Editing a minibinder against a ParB N-terminal domain-containing protein

The target is a ParB N-terminal domain-containing protein from Pseudomonadota.

Target sequence: MTKILTNYSILKLPVSQLRPSEKINVEAARMLAKTIAEKGKWIQPILVENRHRVIMDGHHRHFCATLLGLSFIPCVLLSYGDPNLDVTYWSDSAPVAVDQIIQAGLSGELMKLKTTRHRLQVPLPTCSVDLDDLR

Starting binder, 88 residues: MLKKEDIKKLLKLDRKELRKFFKKLIKKYIKNDDYRSLEEVMNQLNEGIRDPKYSKKQKKKLRKMRKEFFKLFLEEVEREERKKKKKQ

The two are predicted to dock like this:
């Protein structure tokens, strides 16, 4: 099986354009926001579906951006057709119906915490963006 | 959910009225598990703070509102977490 090498660009997207598809643990997000604020930098971009801006991975970080009053989040835009993207249910590792994820994001009827797992099968670029540049 | 016109109305409220309004919203959204709407309130306050049509004085007040909303939100989250521990 050959994985396709692809350069993924990081884009700063408005927080308000991003649509969660899963619920979060609010206390975990609060603790993470404190850690991000202490570091003063955003390191890991979140994964976002490119047509509807539905969040694939990074729901807690998205909520952190809101808690921190940020305008933008570093994101990688992906399509579900990307051969490097593996999407499974956490419960049984079965393949996920992509329409379920998209409909959750569009409708706002969020799926339960830790329903889907989005994994890039190649290294995701990291960044070191000062939080002041995301305000 | 707050609309753009709602920001102007919030700027006219005194602090007591504002706290009462925010507490009511937070309790409603947490009760209904509607974190999307809670996040939208914060996002709209953040957008107001960045909006050039508001004066420096208005933006200072908006930043105070955001701080107050966040404080009240955290207090309600902590209250709900204590309820969960009592049930165990």
């Amino acid at each position: 099986m050959t994985k396709i090498l692809t350069n993924y660009s990081i884009l700063k997207l408005p927080v308000s354009q991003l649509r969660p598809s899963e619920k979060i643990n609010v206390e975990a997000a609060r603790m993470l926001a404190k850690t991000i604020a202490e570091k003063g930098k955003w390191i890991q971009p979140i994964l976002v579906e490119n047509r509807h801006r539905v969040i694939m991975d990074g729901h807690h970080r998205h909520f952190c951006a809101t808690l921190l009053g940020l305008s933008f989040i570093p994101c990688v835009l992906l399509s579900y057709g990307d051969p490097n993207l593996d999407v499974t249910y956490w419960s049984d590792s079965a393949p996920v119906a992509v329409d379920q994820i998209i409909q959750a994001g569009l409708s706002g009827e969020l799926m339960k915490l830790k329903t889907t797992r989005h994994r890039l099968q190649v290294p995701l670029p990291t960044c070191s963006v000062d939080l002041d540049d995301l305000r | 959910m707050l609309k753009k016109e709602d920001i102007k109305k919030l700027l006219k409220l005194d602090r007591k009225e504002l706290r009462k309004f925010f507490k009511k919203l937070i309790k409603k959204y947490i009760k209904n598990d509607d974190y999307r709407s809670l996040e939208e309130v914060m996002n709209q306050l953040n957008e107001g703070i960045r909006d050039p049509k508001y004066s420096k004085k208005q933006k200072k007040k908006l930043r105070k509102m955001r701080k107050e909303f966040f404080k009240l939100f955290l207090e309600e989250v902590e209250r709900e977490e204590r309820k969960k521990k009592k049930k165990q």

The structures and binding outcomes described here all come from computation, and none has been measured.

The first design is R36M, and its predicted effect on binding is, in a word, worse. R36, on the binder's third helix, hydrogen-bonds to the backbone of the target's P20 and G105. Methionine cannot donate such bonds, and the variant has no reliable placement on the target. The starting arrangement may lean on them, though without a pose that is only an inference. The starting binder remains the baseline.

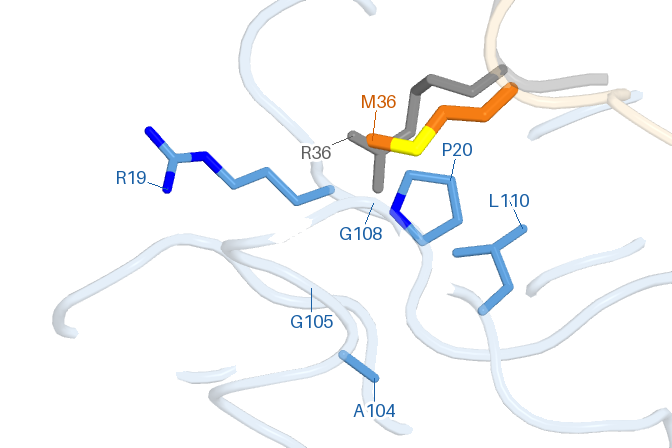
R36M near target P20, G105, G108 and L110, with the old side chain gray, the new one orange and target residues blue. Throughout, dashed lines are the polar contacts of just the one model drawn; a bond that most other predictions lack is treated as absent in the text.

Carrying E39K, the binder is expected to attach less firmly. E39, a turn further along the helix, hydrogen-bonds to the target's H62 and T66 and rests against F63 and T66. Lysine leaves the binding mode uncertain, and I suspect a positive charge sits poorly on this partly aromatic patch. The edit is dropped.

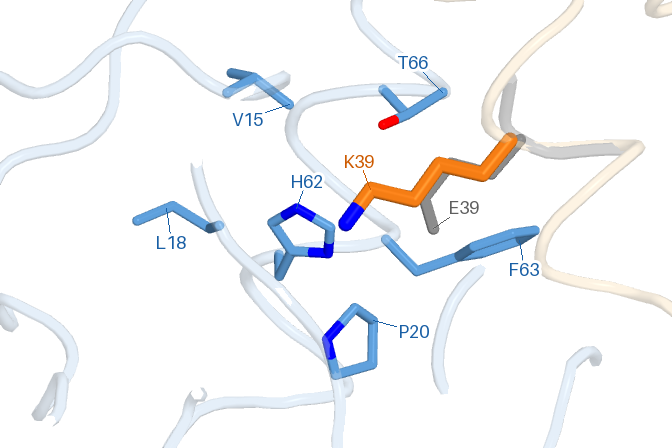
E39K laid onto the earlier pose, near target H62, F63 and T66.

Taken alone, Y35T is predicted to bind far more tightly than the baseline. The tyrosine, also on the third helix, lies against the target's V26, whereas threonine meets I24. Next door, the binder's R36 gains a hydrogen bond to the target's G108 backbone and settles against G108 and L110. Removing the bulky ring probably lets this end of the helix seat better. Y35T becomes the baseline.

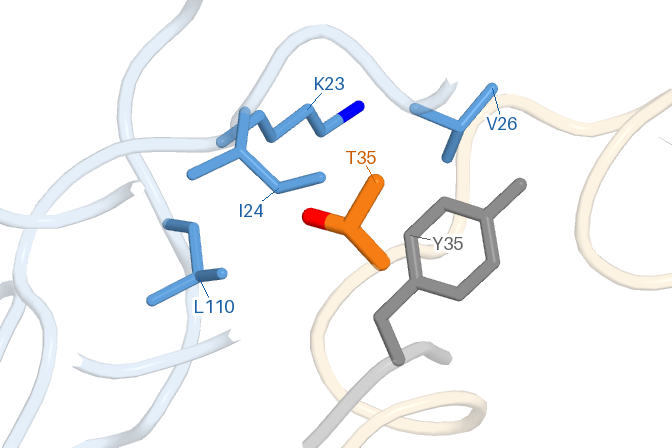
Y35T with target K23, I24, V26 and L110.

For T35E/R50L/K84E, the computed call is much weaker binding. The design puts a charge where T35 touches the target's greasy I24, and removes the hydrogen bonds from R50, far along the third helix, to the target's S71 and the backbone of G69 and L70. K84, on the fourth helix, has no lasting contact to lose. No dependable pose emerges, so I cannot apportion blame, and the baseline stays.

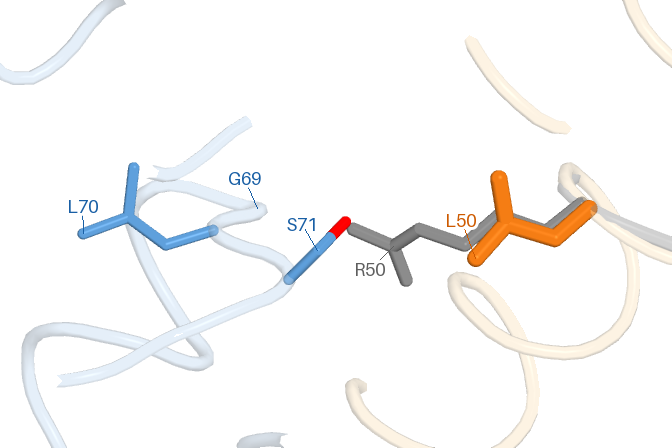
R50L laid onto the earlier pose, beside target G69, L70 and S71.

In D33Q/E81Q/K84N, predicted binding is greatly diminished. D33, in the loop before the binder's third helix, makes a salt bridge and a backbone hydrogen bond with the target's K23, which glutamine hardly reaches. On the fourth helix, Q81 still touches the target's E27 without the repulsion of like charges, and N84 stays out of contact. The lost salt bridge is my main suspect, although binder R50 also loses its bonds to the target backbone. None of these edits is kept.

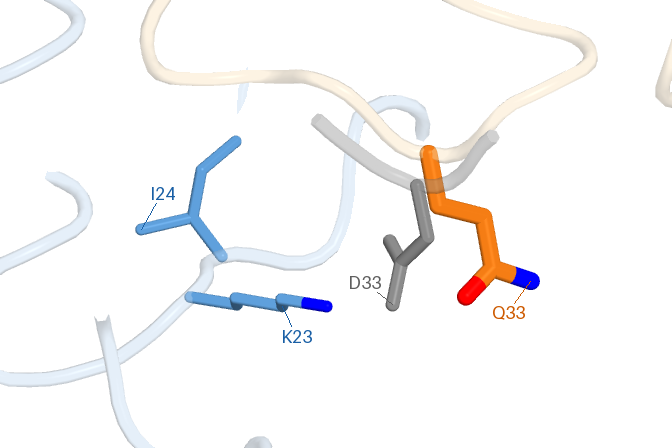
D33Q beside target K23 and I24.

If I had to sum up the prediction for D33G, it would be far worse. This time position 33 changes alone. Glycine only grazes the target's K23 and I24, and hydrogen bonds disappear along the helix: binder E39 to target H62, N46 to the T66 backbone and R50 to the L70 backbone. Some new packing appears but does not compensate. I infer that the aspartate helps hold the helix in register, and glycine's flexibility may add to the cost. D33 stays.

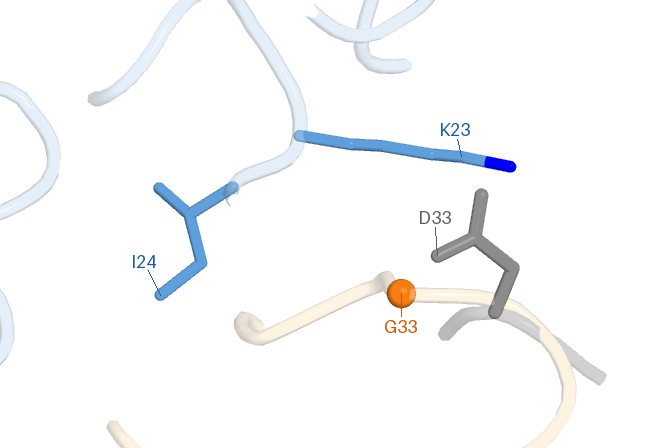
D33G beside target K23 and I24.

With N46H, the binder should, by the modelling, attach far less firmly. N46, on the third helix, hydrogen-bonds to the backbone of the target's T66. Histidine instead bonds to and leans on the target's S71, while binder R50 loses its packing there and its bonds to the G69 and L70 backbone. The larger ring seems to compete with its own neighbor, which fresh contacts from the fourth helix fail to offset. The baseline keeps N46.

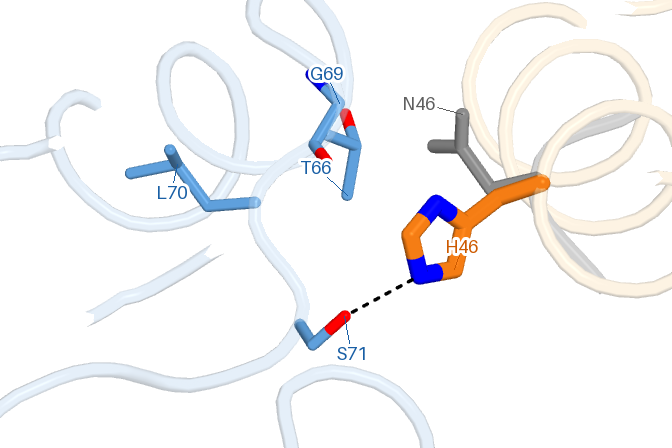
N46H with target T66, G69, L70 and S71.

The N46D/E81D/K84S variant is likewise expected to bind much less tightly than the baseline, and its position on the target is unresolved. Aspartate is about the size of asparagine but lacks the amide that can donate a hydrogen bond to the target's T66 backbone. D81 retains a negative charge at a position near the target's E27, and position 84 had no regular partner. The lost donor is a plausible cause, but it is not isolated. The design is set aside.

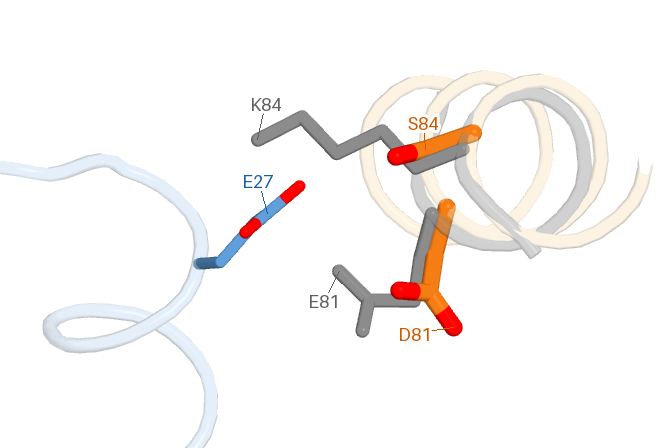
E81D and K84S laid onto the earlier pose, with target E27.

The prediction for E39L/N46Y/F70M is a large weakening. L39 still lies on the target's F63 and T66 but gives up the hydrogen bond to H62, and M70, on the fourth helix, touches the target's L67 as phenylalanine did. Y46 abandons the target's T66 backbone for S71, just as histidine did, and binder R36 loses its bond to G108 and its contact with L110. The repeated switch makes me suspect position 46 most, though either companion could contribute. The baseline is unchanged.

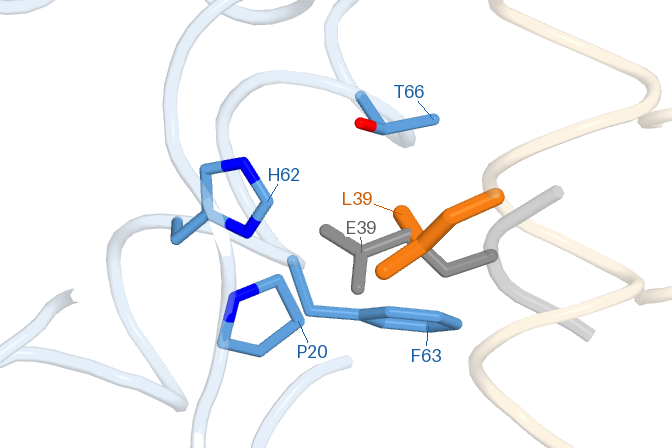
E39L with target P20, H62, F63 and T66.

E47Y/R50M/F70E sharply reduces computed binding. E47, on the third helix, only brushes the target's S16, and methionine at 50 cannot reproduce arginine's hydrogen bonds to the target's G69–S71 loop. F70E places a carboxylate where a ring lay against the target's L67, which looks costly on a hydrophobic surface. There is no trustworthy pose to check that against, and the edits are discarded.

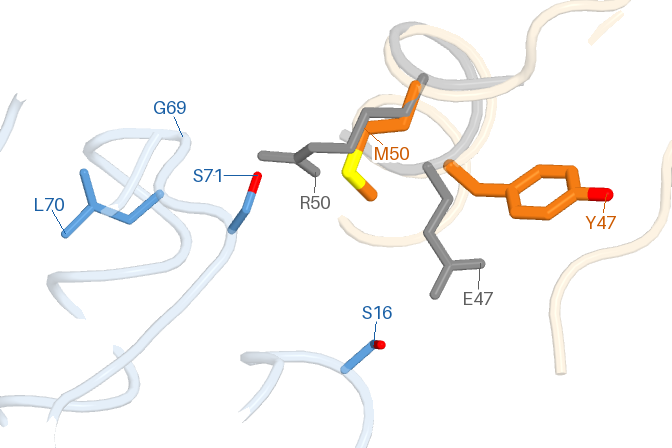
R50M and E47Y laid onto the earlier pose, near target S16, G69, L70 and S71.

For R50E/R66I/F73K, the predicted verdict is again far worse. Glutamate at 50 cannot donate hydrogen bonds to the target's loop backbone. On the fourth helix, isoleucine replaces an arginine that touches the target's G69, and lysine replaces a ring nestled among the target's V26, F63 and L67. The binder finds no convincing placement. A charge in that greasy patch could explain it, as could the reversal at 50, and the baseline stands.

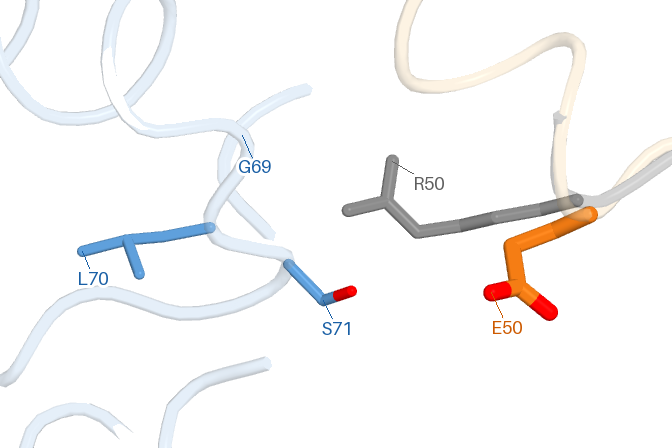
R50E laid onto the earlier pose, beside target G69, L70 and S71.

Carrying N32K/L74F/E81K, the binder is predicted to attach more firmly. On the fourth helix, F74 keeps leucine's contact with the target's R30 and extends to L67. K81 has no persistent contact, but the negative charge beside the target's E27 is gone. Position 32, on the second helix, has no steady partner before or after. Hydrogen bonds rearrange too, with binder E39 and N43 gaining bonds to the target's T66 and R50 losing its bond to L70. Fuller packing and less repulsion are both reasonable explanations, and all three edits enter the baseline.

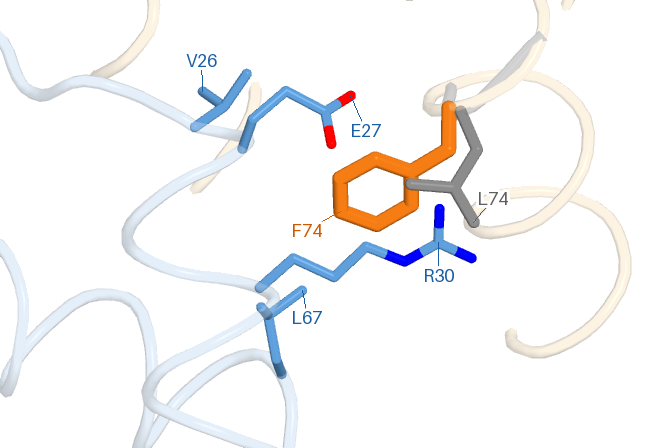
L74F with target V26, E27, R30 and L67, the old binder laid onto the new pose.

R36Q/E39Y/R50M may well bind about as tightly as this baseline, according to the prediction. Q36 trades arginine's contacts for a hydrogen bond to the target's S107 backbone and removes a positive charge near the target's R19. Y39 exchanges hydrogen bonds for packing across the target's P20, H62, F63 and L110, while M50 lies on its P14, S71 and F72. The binder shifts, and new packing apparently balances the lost polar contacts. So R50 is replaceable in this setting, but with no gain the edits are not kept.

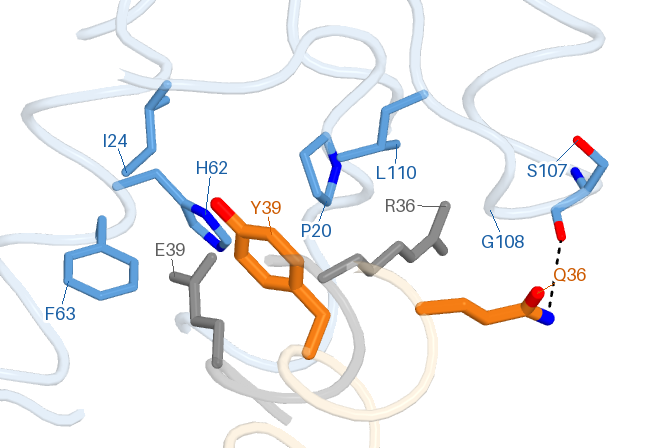
E39Y and R36Q with target P20, H62, F63, S107 and L110.

The computed call on R36K/M42A/F73T is essentially unchanged binding. K36 stays against the target's G108 and L110 without arginine's backbone bonds. M42, on the third helix, covers the target's F63, T66 and L67, whereas alanine scarcely reaches T66, and T73 only skims the target's V26. Binder F70 picks up the target's F63, which may help, but the contacts do not really explain why so much trimming is tolerated. The baseline is retained.

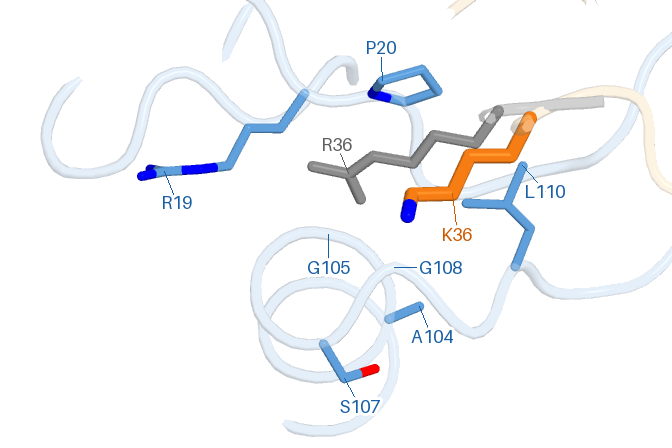
R36K with target R19, P20, G105, G108 and L110.

With L2V, predicted binding is preserved. Position 2 lies in the loop at the binder's N terminus, and neither side chain has a steady contact with the target. Binder D33 gains a backbone bond to the target's K23 and R36 loses its bond to G105, which I read as small variation in the model. L2 stays.

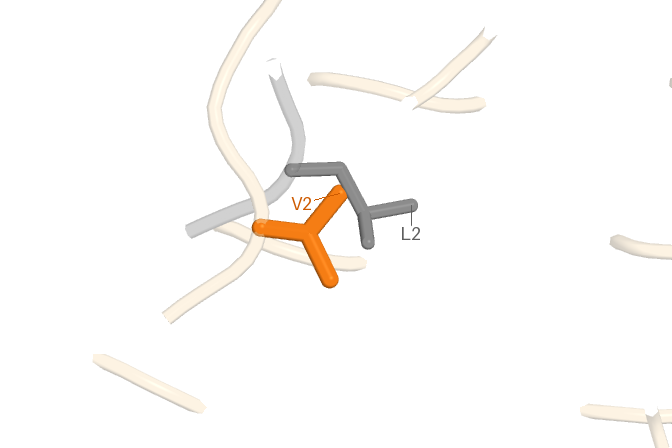
L2V, with no target residue close enough to draw.

I would sum up E39R/E47V/F73E as far worse in predicted binding. Arginine brings a positive charge to the target's H62, F63 and T66, as lysine did. Valine cannot make the hydrogen bond that E47 now forms with the target's S16, and glutamate replaces the ring on the target's V26 and F63. No credible pose results. Since threonine at 73 was tolerated, charge may matter more there than lost bulk, though position 39 is equally suspect. The design is dropped.

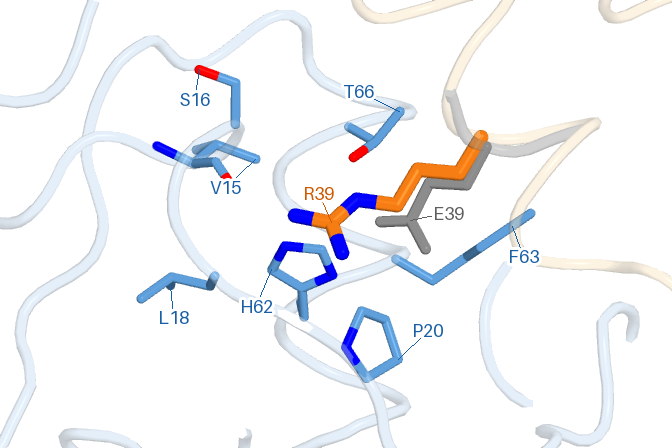
E39R laid onto the earlier pose, near target P20, H62, F63 and T66.

Bearing M1G/R36L/E39M, the binder is expected to hold the target more firmly. L36 gives up the backbone hydrogen bonds but still fits against the target's P20, G108 and L110, with no positive charge near R19. M39 lies on the target's H62 and F63, binder T35 now also reaches F63, and position 1 remains out of contact. Nonpolar side chains seem to suit this patch as a pair, though no edit is isolated. R36M fared worse with Y35 and E39 present, so the surroundings or the side chain's shape probably matter. This becomes the baseline.

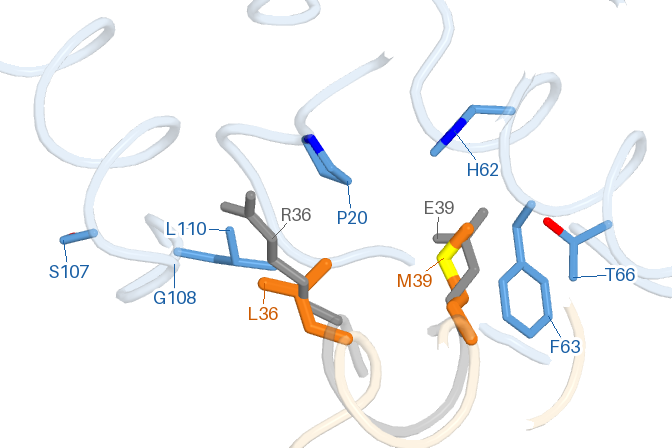
R36L and E39M with target P20, H62, F63, G108 and L110.

The R50H/F73R/F74E variant is predicted to bind far less tightly than the baseline. Histidine is shorter than the arginine that bonds to the target's G69 backbone and S71. Charged side chains replace both F73, on the target's V26 and F63, and F74, on its R30 and L67. Glutamate might in principle pair with R30, but no well-defined complex forms. Disrupted hydrophobic packing is my likeliest reading, and the edits are left behind.

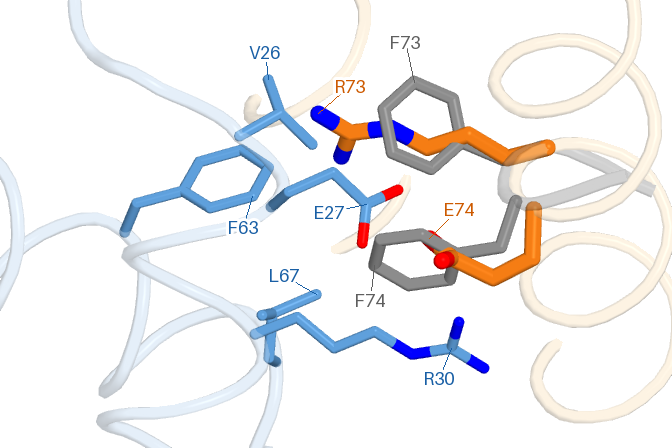
F74E and F73R laid onto the earlier pose, near target V26, R30, F63 and L67.

The best design overall is M1G/N32K/Y35T/R36L/E39M/L74F/E81K relative to the start. It has a confidently modelled interface and is predicted to bind far better than the starting binder.

Final sequence: GLKKEDIKKLLKLDRKELRKFFKKLIKKYIKKDDTLSLMEVMNQLNEGIRDPKYSKKQKKKLRKMRKEFFKLFFEEVEREKRKKKKKQ

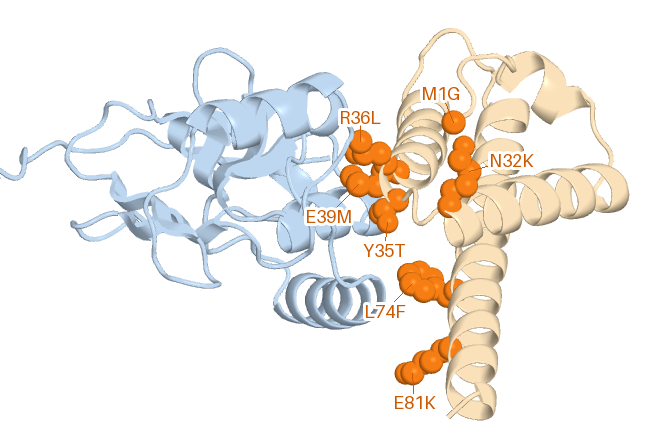
The final complex, with the target pale blue, the binder pale orange and the side chains that differ from the start as orange spheres.

For this target, the predictions favor a largely nonpolar face with a few well-placed polar anchors. On the binder's third helix, they prefer a small threonine at 35 against the target's I24, the only improvement traced to a single edit. Leucine at 36 and methionine at 39 together suit the target's P20, L110, H62 and F63. On the fourth helix, phenylalanines at 70, 73 and 74 cover the target's V26, R30, F63 and L67, although positions 73 and 42 tolerated smaller, uncharged residues in one combination.

The favored anchors are binder D33 for the target's K23 and N46 for its T66 backbone, since every design replacing either fared much worse. Binder N43 also bonds to the target's T66 but was never varied. R50 suits the target's G69–S71 loop, with methionine workable in one shifted pose. The predictions discourage a positive charge at 39, a glycine at 33 and a ring at 46. Less certainly, because the edits came in groups, they also argue against charges at 70, 73 and 74 and a glutamate at 81 beside the target's E27.